Interface mutations in an antibody Fv directed at a bacterial nucleotidyltransferase family protein

The target is a bacterial protein of the nucleotidyltransferase family. Its site consists of two helical stretches and an adjoining loop, where hydrophobic side chains lie among charged ones, many of them acidic.

Target sequence: MNLMKILQNKKEEILSIAQSHGAISLRLFGSLARGDDHPESDIDFLVEMEPGRSLLDLIAMKHEIEDLIHKKVDVLTEQALSPYIRKDVLRDSIAL

Starting Fv: VH: EVKLVESEGGLVQPGSSMKFSCTASGFRFKVYDMAWVRQVPGKGLEWVANIGGLSGSTDYLDSLKSRFIISRDNAKNILYLQMSSLKSEDTATYYCARLSVSGAFQYWGQGTTLTVSS VL: DIVMTQSQKFMSTSVGDRVSVTCKASQNIEDDLAWYQQKPGQSPKALIYSASERFSGVPDRFTGSGSGTDFTLTINNVQSEDLAYFCQQSDDTPLTFGGGTKLEIK

A model of the two together, with the target as the first chain:
């Protein structure tokens, strides 16, 4: 089963996990968003967090999504992106 | 620690009904697909039914579809199996299981035994 | 329905041995195969998913291999409590299991 199909099948569950940890929005970026992923690619999420959330929320979200889908996941905020790539990441990101 | 505990089994007559429950803890129950799998004495393992986490969508072994109903209560973290019109061939140990996205049954309860005998 | 065949019902072995348990699918199931262990009086325990991936906490003495129709679980350093192994396909419903292979440990 390819990565995008896994995400589509578990979309609501992934969003439920993210919302439980304070996510306002969750988007895909990286190789999966560009369509050049392979089976061992990491899944990259770009997240907007409600005020007052911490790094611990991002870590918990990452681990819980990884437990659900058995794939490596990175969870980053827009501010964690390098300024040099931020515009390209935002342009290429897609809604989950 | 992921934990699944099935309700107590029993001895029933053919034509009877029975409902098993499975109490889940140690994980976010509502986001995981769940299943029932039974182990028939002398015949091994047989998949019974799946139920989706948030979607609640169900799928059944075709031969059981008219008599068995899988359901869940996500607020209470309980999975159910309602069985009606029971037959002797339904005699088995029934396992509650958490289904992974790979389609494997990653975690299993201790099992509960149903005996259907006249 | 996809039939999963474990042709050897019983295999004799000794503690410390290396054994291979085989499983054959009646049609191509790609890598949609899982392996389970069941000890006496216990429920099944998941070992392998997607033909070759170990679940967390499963010792590396268990190795899954194969794709398509022919699959192997290799068990290194067999322990006295290694008793029965089942394969299971998840390519299509109904999800189906092999009949099992029981190790007879001397």
């Amino acid at each position: 089963m390819n990565l995008m199909k896994i995400l589509q099948n578990k979309k609501e569950e992934i969003l439920s996990i993210a919302q439980s940890h304070g996510a306002i929005s969750l988007r895909l970026f990286g190789s999966l968003a560009r369509g050049d992923d392979h089976p061992e690619s990491d899944i990259d999420f770009l997240v907007e967090m409600e005020p007052g959330r911490s790094l611990l929320d991002l870590i918990a979200m990452k681990h819980e999504i990884e437990d659900l889908i058995h794939k490596k996941v990175d969870v980053l905020t827009e501010q964690a992106l390098s300024p040099y790539i931020r515009k390209d990441v935002l342009r290429d990101s897609i809604a989950l | 620690e992921v934990k699944l505990v099935e309700s107590e089994g029993g001895l029933v007559q053919p034509g009877s009904s029975m409902k098993f429950s499975c109490t889940a803890s140690g994980f976010r129950f509502k986001v995981y697909d769940m299943a029932w799998v039974r182990q028939v004495p002398g015949k091994g393992l047989e998949w019974v039914a799946n139920i989706g986490g948030l979607s609640g969508s169900t799928d059944y072994l075709d031969s059981l579809k008219s008599r068995f109903i899988i359901s869940r209560d996500n607020a209470k973290n309980i999975l159910y199996l309602q069985m009606s019109s029971l037959k002797s061939e339904d005699t088995a140990t029934y396992y509650c299981a958490r289904l992974s996205v790979s389609g494997a049954f990653q975690y299993w309860g201790q099992g509960t035994t149903l005996t259907v005998s006249s | 329905d996809i039939v999963m065949t474990q042709s050897q019902k019983f295999m004799s072995t000794s503690v410390g041995d290396r054994v291979s348990v085989t499983c054959k699918a009646s049609q191509n199931i790609e890598d949609d195969l899982a392996w389970y262990q069941q000890k006496p009086g216990q429920s099944p325990k998941a070992l392998i998913y997607s033909a070759s991936e170990r679940f967390s906490g499963v010792p590396d003495r268990f190795t899954g291999s194969g794709s398509g129709t022919d699959f192997t679980l290799t068990i290194n350093n067999v322990q006295s409590e290694d008793l029965a192994y089942f394969c299971q396909q998840s390519d299509d419903t109904p999800l189906t299991f092999g009949g099992g292979t029981k190790l007879e440990i001397k």

Binder residues are labelled HC (heavy chain) or LC (light chain) and numbered sequentially along each chain, not by an antibody scheme. Every structure and effect on binding described here is computed, and none is measured.

In the starting model, HC R28 forms a salt bridge with target E64, and HC D33 forms one with target K10 while lying near the like-charged E13. HC V31, Y32, L54 and V101 rest against the helices. HC S100 and Q106, with LC Y49 and F55, surround H70 in the target loop. This Fv is the first working design.

(1) HC Y32R + HC S100L is predicted to be strongly deleterious. HC Y32, in CDR-H1, lies against target L68 and hydrogen-bonds to its backbone, while HC S100, in CDR-H3, touches target H70. The mutant cannot be placed reliably, so its contacts are unknown. A flexible, charged arginine may be a poor substitute for a ring beside leucine, but either mutation could be responsible.

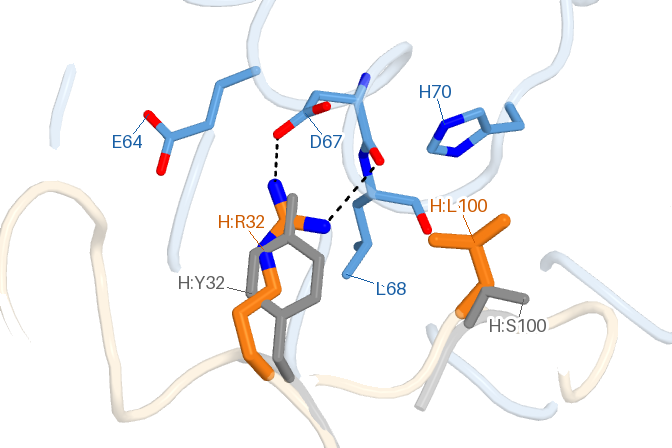
HC Y32R + HC S100L near target E64, D67, L68 and H70, with old side chains gray, new ones orange and target residues blue. Throughout, dashed lines are the polar contacts of just the one model drawn; only those that persist from model to model count as bonds in the text.

(2) With HC V31R + HC G53L, predicted affinity decreases sharply. HC V31, in CDR-H1, fits against target E13 and I17, whereas HC G53, in CDR-H2, has no consistent contact. No dependable binding mode emerges for the mutant. Both replacements add bulk, which could crowd the helix or distort the binder's loops.

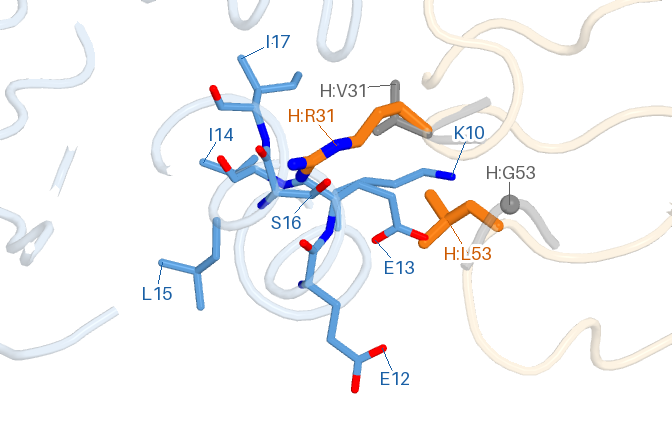
HC V31R + HC G53L laid onto the working design's pose, beside target K10 and E12 through I17.

(3) Predicted binding is reduced by HC R28Y + HC Y32M + HC L54A. Besides pairing with target E64, HC R28 in CDR-H1 hydrogen-bonds to target S20, and HC L54 in CDR-H2 lies over target E12 and E13. The mutant's orientation is uncertain, but it gives up a positive charge, the ring beside target L68 and some nonpolar surface, any of which could matter.

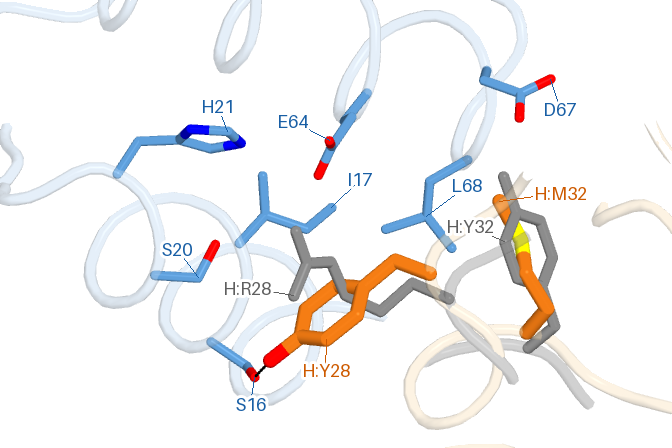
HC R28Y and HC Y32M with target S16, I17, S20, H21, E64, D67 and L68.

(4) HC Y32R + LC Y49L is predicted to destabilize the complex severely. LC Y49 is a framework residue that leans on target H70, and the new model is too uncertain to assign contacts to either replacement. HC Y32R is shared with mutant 1, which casts suspicion on the arginine without isolating it.

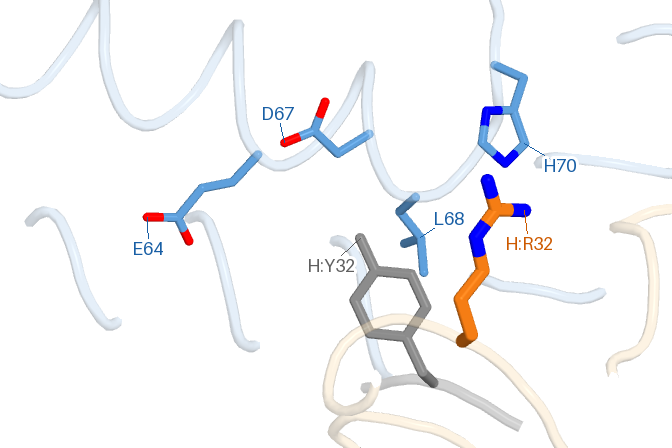
HC Y32R beside target E64, D67, L68 and H70.

(5) HC S57D + HC Q106E + LC D91Y is predicted to be beneficial and becomes the working design. In CDR-H3, HC E106 keeps the glutamine's hydrogen bond to target H70, and a carboxylate may be the better acceptor for histidine. HC position 57 (CDR-H2) and LC position 91 (CDR-L3) make no persistent contact before or after. Elsewhere, HC R28 gains a hydrogen bond to target H21. The contributions of the mutations cannot be separated.

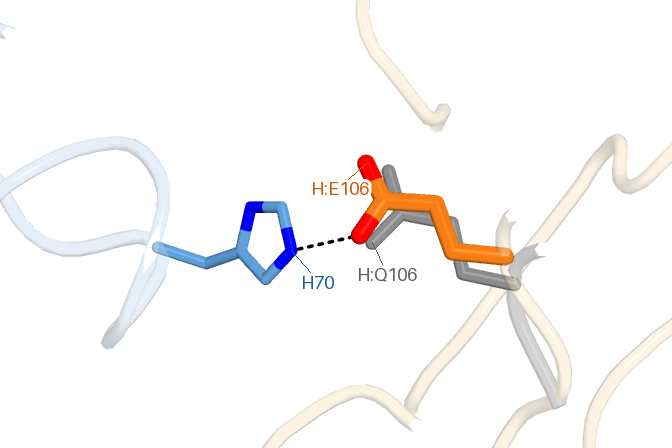
HC Q106E beside target H70.

(6) Predicted affinity decreases with HC Y32I + HC S100Y + HC E106G. HC I32 still touches target L68 but lacks the hydrogen bond to its backbone. HC Y100 lies against target H70, which the serine now only grazes, but HC G106 loses the hydrogen bond to that histidine. HC V101 also shifts from target I69 to I6. The added packing apparently does not make up for these losses.

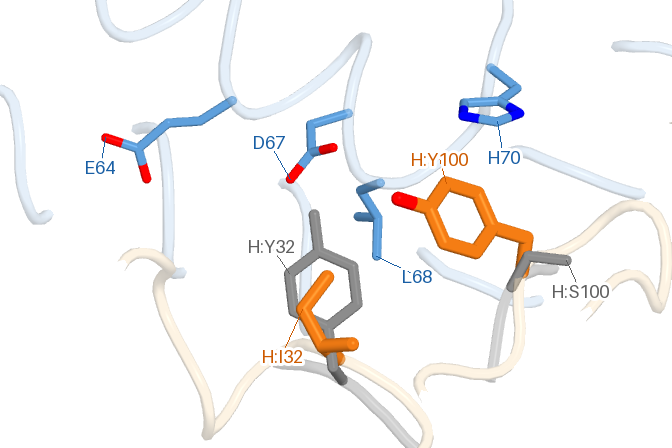
HC Y32I and HC S100Y with target E64, D67, L68 and H70.

(7) For HC V31H + HC Y32L, predicted binding is greatly reduced. The original neighbours span both helices, reaching target E13, I17 and L68, and the mutant has no well-defined placement. Histidine may fit poorly in the space occupied by valine, and the leucine side chain cannot supply the tyrosine's hydrogen bond.

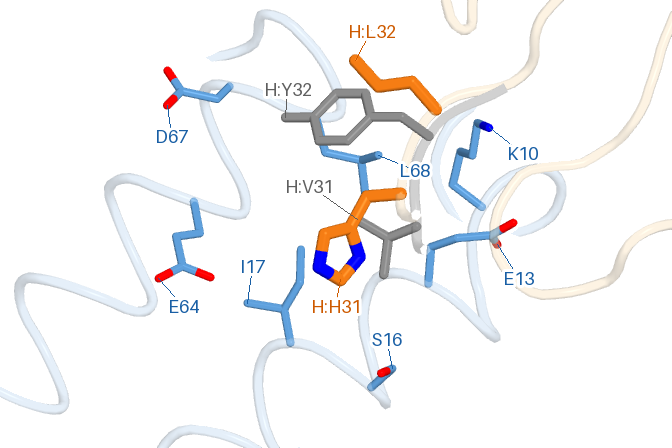
HC V31H + HC Y32L with target residues including E13, I17, D67 and L68.

(8) With LC Y49L + LC T93D, predicted affinity increases, and both mutations are carried forward. LC L49 contacts target H70 as the tyrosine did, while LC position 93, in CDR-L3, has no regular target partner in either form. The contacts do not explain the gain. The tolerance of leucine here does, however, point further toward HC Y32R as the liability in mutant 4.

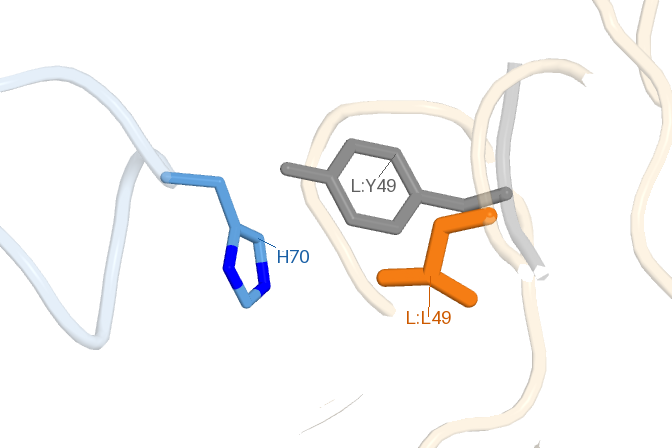
LC Y49L beside target H70.

(9) HC V31H + LC L49S is predicted to be highly deleterious. The valine against target E13 and I17 and the leucine against target H70 both give way to more polar residues, whose contacts cannot be established. Serine offers the histidine little surface. Together with mutants 2 and 7, the result also suggests that HC position 31 disfavors larger polar residues, although it is not mutated alone.

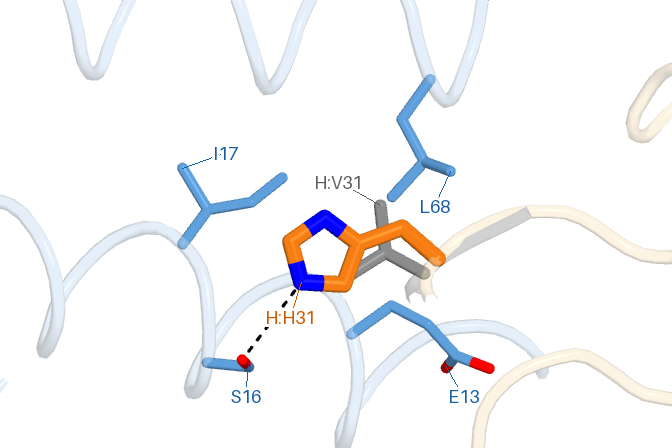
HC V31H with target E13, S16, I17 and L68.

(10) Predicted affinity decreases steeply for HC R28E + HC L54A + HC S100G. In the working design, HC R28 hydrogen-bonds to target S20 and H21 and pairs with target E64. The mutant yields no trustworthy geometry, but a glutamate here would be expected to repel that acidic partner. The other mutations trim the surface covering target E12 and E13 and remove a marginal contact with target H70.

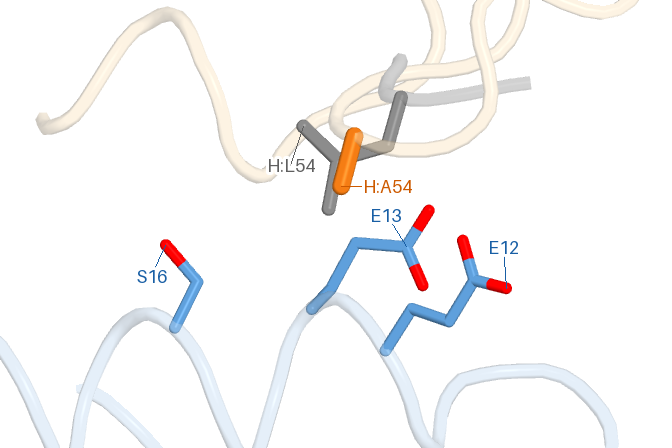
HC L54A with target E12, E13 and S16.

(11) HC R28F + LC E30D is predicted to destabilize the complex. HC F28 settles against target S16, I17 and S20, but the arginine's hydrogen bonds and salt bridge are gone. The conservative CDR-L1 mutation involves no stable target contact before or after. The likelier cause is therefore at HC position 28, where nonpolar packing seems not to replace the polar network.

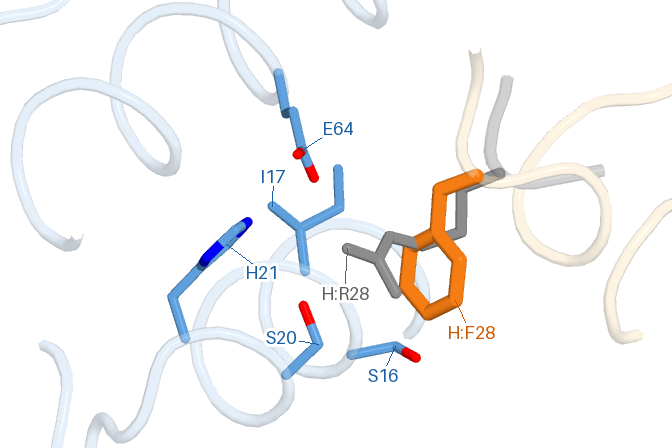
HC R28F with target S16, I17, S20, H21 and E64.

(12) HC Y32P + HC L54A + HC E106A markedly reduces predicted binding. The replaced side chains engage target L68, the E12 and E13 pair, and H70, respectively, and the mutant's position on the target is unresolved. Shortening them probably strips interactions from across the site, and proline may also reshape CDR-H1.

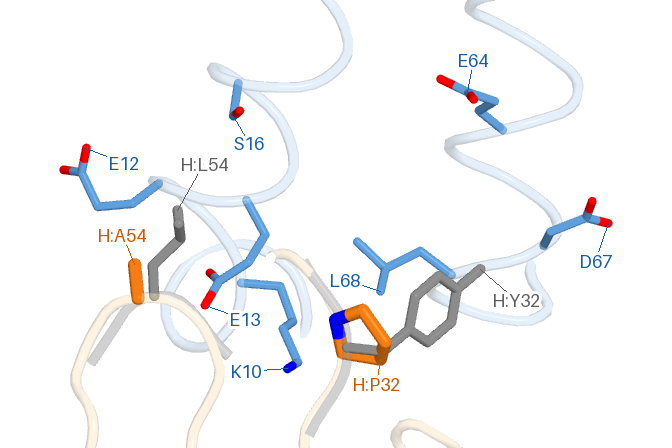
HC L54A and HC Y32P laid onto the working design's pose, with target residues including E12, E13, D67 and L68.

(13) HC Y32L + HC L54M + HC E106M is predicted to be strongly deleterious. The same positions now keep substantial bulk, yet the model again finds no reliable arrangement. HC L32 and M106 are poorly equipped to reproduce the hydrogen bonds to target L68 and H70, which suggests that hydrophobic volume alone is insufficient.

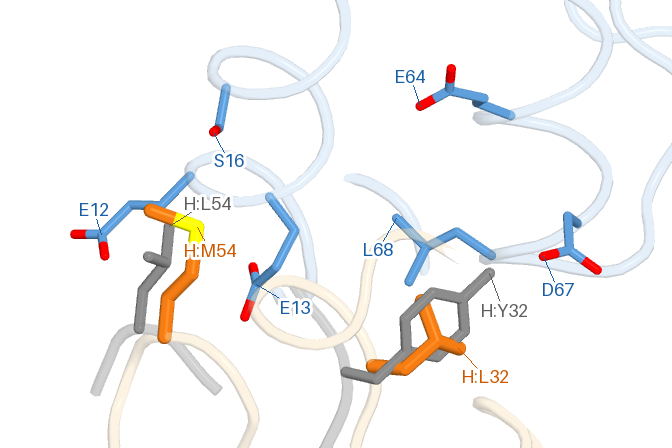
HC L54M and HC Y32L with target E12, E13, S16, E64, D67 and L68.

(14) With HC Y32F + HC V101N + LC F55P, predicted binding is much reduced. In the working design, HC V101 in CDR-H3 rests on target K10 and I69, and LC F55 in CDR-L2 flanks target H70. The new contacts are undetermined. The loss of the HC Y32 hydroxyl, a polar amide beside target I69 and the removal of a ring from beside target H70 are all plausible causes.

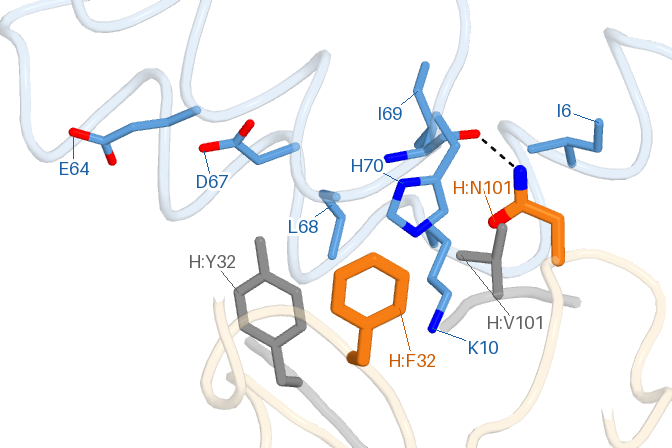
HC V101N and HC Y32F with target residues including I6, K10, L68, I69 and H70.

(15) HC Y32H + LC E53Y is predicted to stabilize the complex and is adopted as the working design. HC H32 gives up the backbone hydrogen bond but lies against both target D67 and L68, so that bond is evidently dispensable here. In CDR-L2, LC Y53 reaches target H70, where the glutamate had no lasting contact. HC R98, in CDR-H3, gains a salt bridge with target D67, and HC D33 is no longer close to target E13. Added packing and better charge pairing may both contribute, and neither mutation can be credited alone.

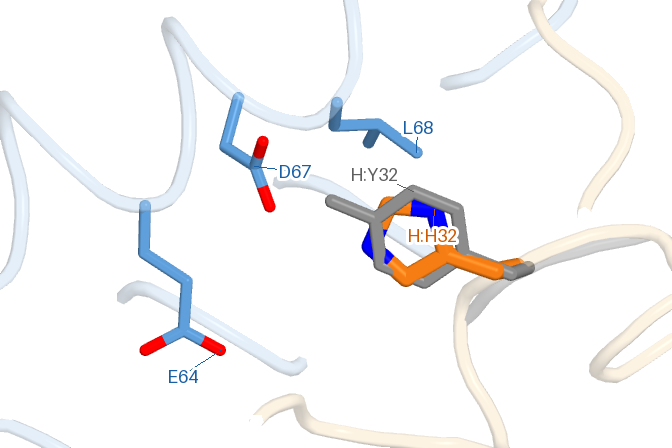
HC Y32H with target E64, D67 and L68.

Mutant 15 is the best design overall, with predicted binding greatly improved over the starting Fv. It accumulates HC Y32H + HC S57D + HC Q106E + LC Y49L + LC E53Y + LC D91Y + LC T93D, and its interface is modelled with confidence.

Final Fv: VH: EVKLVESEGGLVQPGSSMKFSCTASGFRFKVHDMAWVRQVPGKGLEWVANIGGLSGDTDYLDSLKSRFIISRDNAKNILYLQMSSLKSEDTATYYCARLSVSGAFEYWGQGTTLTVSS VL: DIVMTQSQKFMSTSVGDRVSVTCKASQNIEDDLAWYQQKPGQSPKALILSASYRFSGVPDRFTGSGSGTDFTLTINNVQSEDLAYFCQQSYDDPLTFGGGTKLEIK

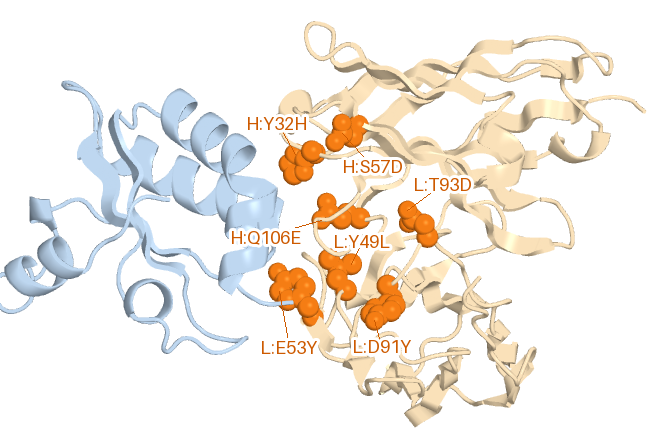
The whole final complex, with the target pale blue, the binder pale orange and side chains that differ from the start shown as orange spheres.

The predictions favor a binder that matches the charges on the target's helices and covers the nonpolar surface between them, although these preferences are inferred from combined mutations. Arginines at HC positions 28 and 98 pair with target E64 and D67, and aspartate at HC position 33 pairs with target K10. Aliphatic side chains supply the cover: HC V31 on target E13 and I17, HC L54 on target E12 and E13, and HC V101 on target K10 and I69. At HC position 32, beside target L68, the favored designs have a polar ring, histidine or tyrosine. Target H70 is best served by a hydrogen-bonding partner, HC E106, within a shell of hydrophobic or aromatic residues, LC L49, Y53 and F55.

The predictions disfavor combinations that put acidic or aromatic residues at HC position 28, larger polar residues at HC position 31, or arginine or nonpolar residues at HC position 32. They also argue against shortening HC L54, giving up the hydrogen bond from HC position 106, and introducing proline at contact positions.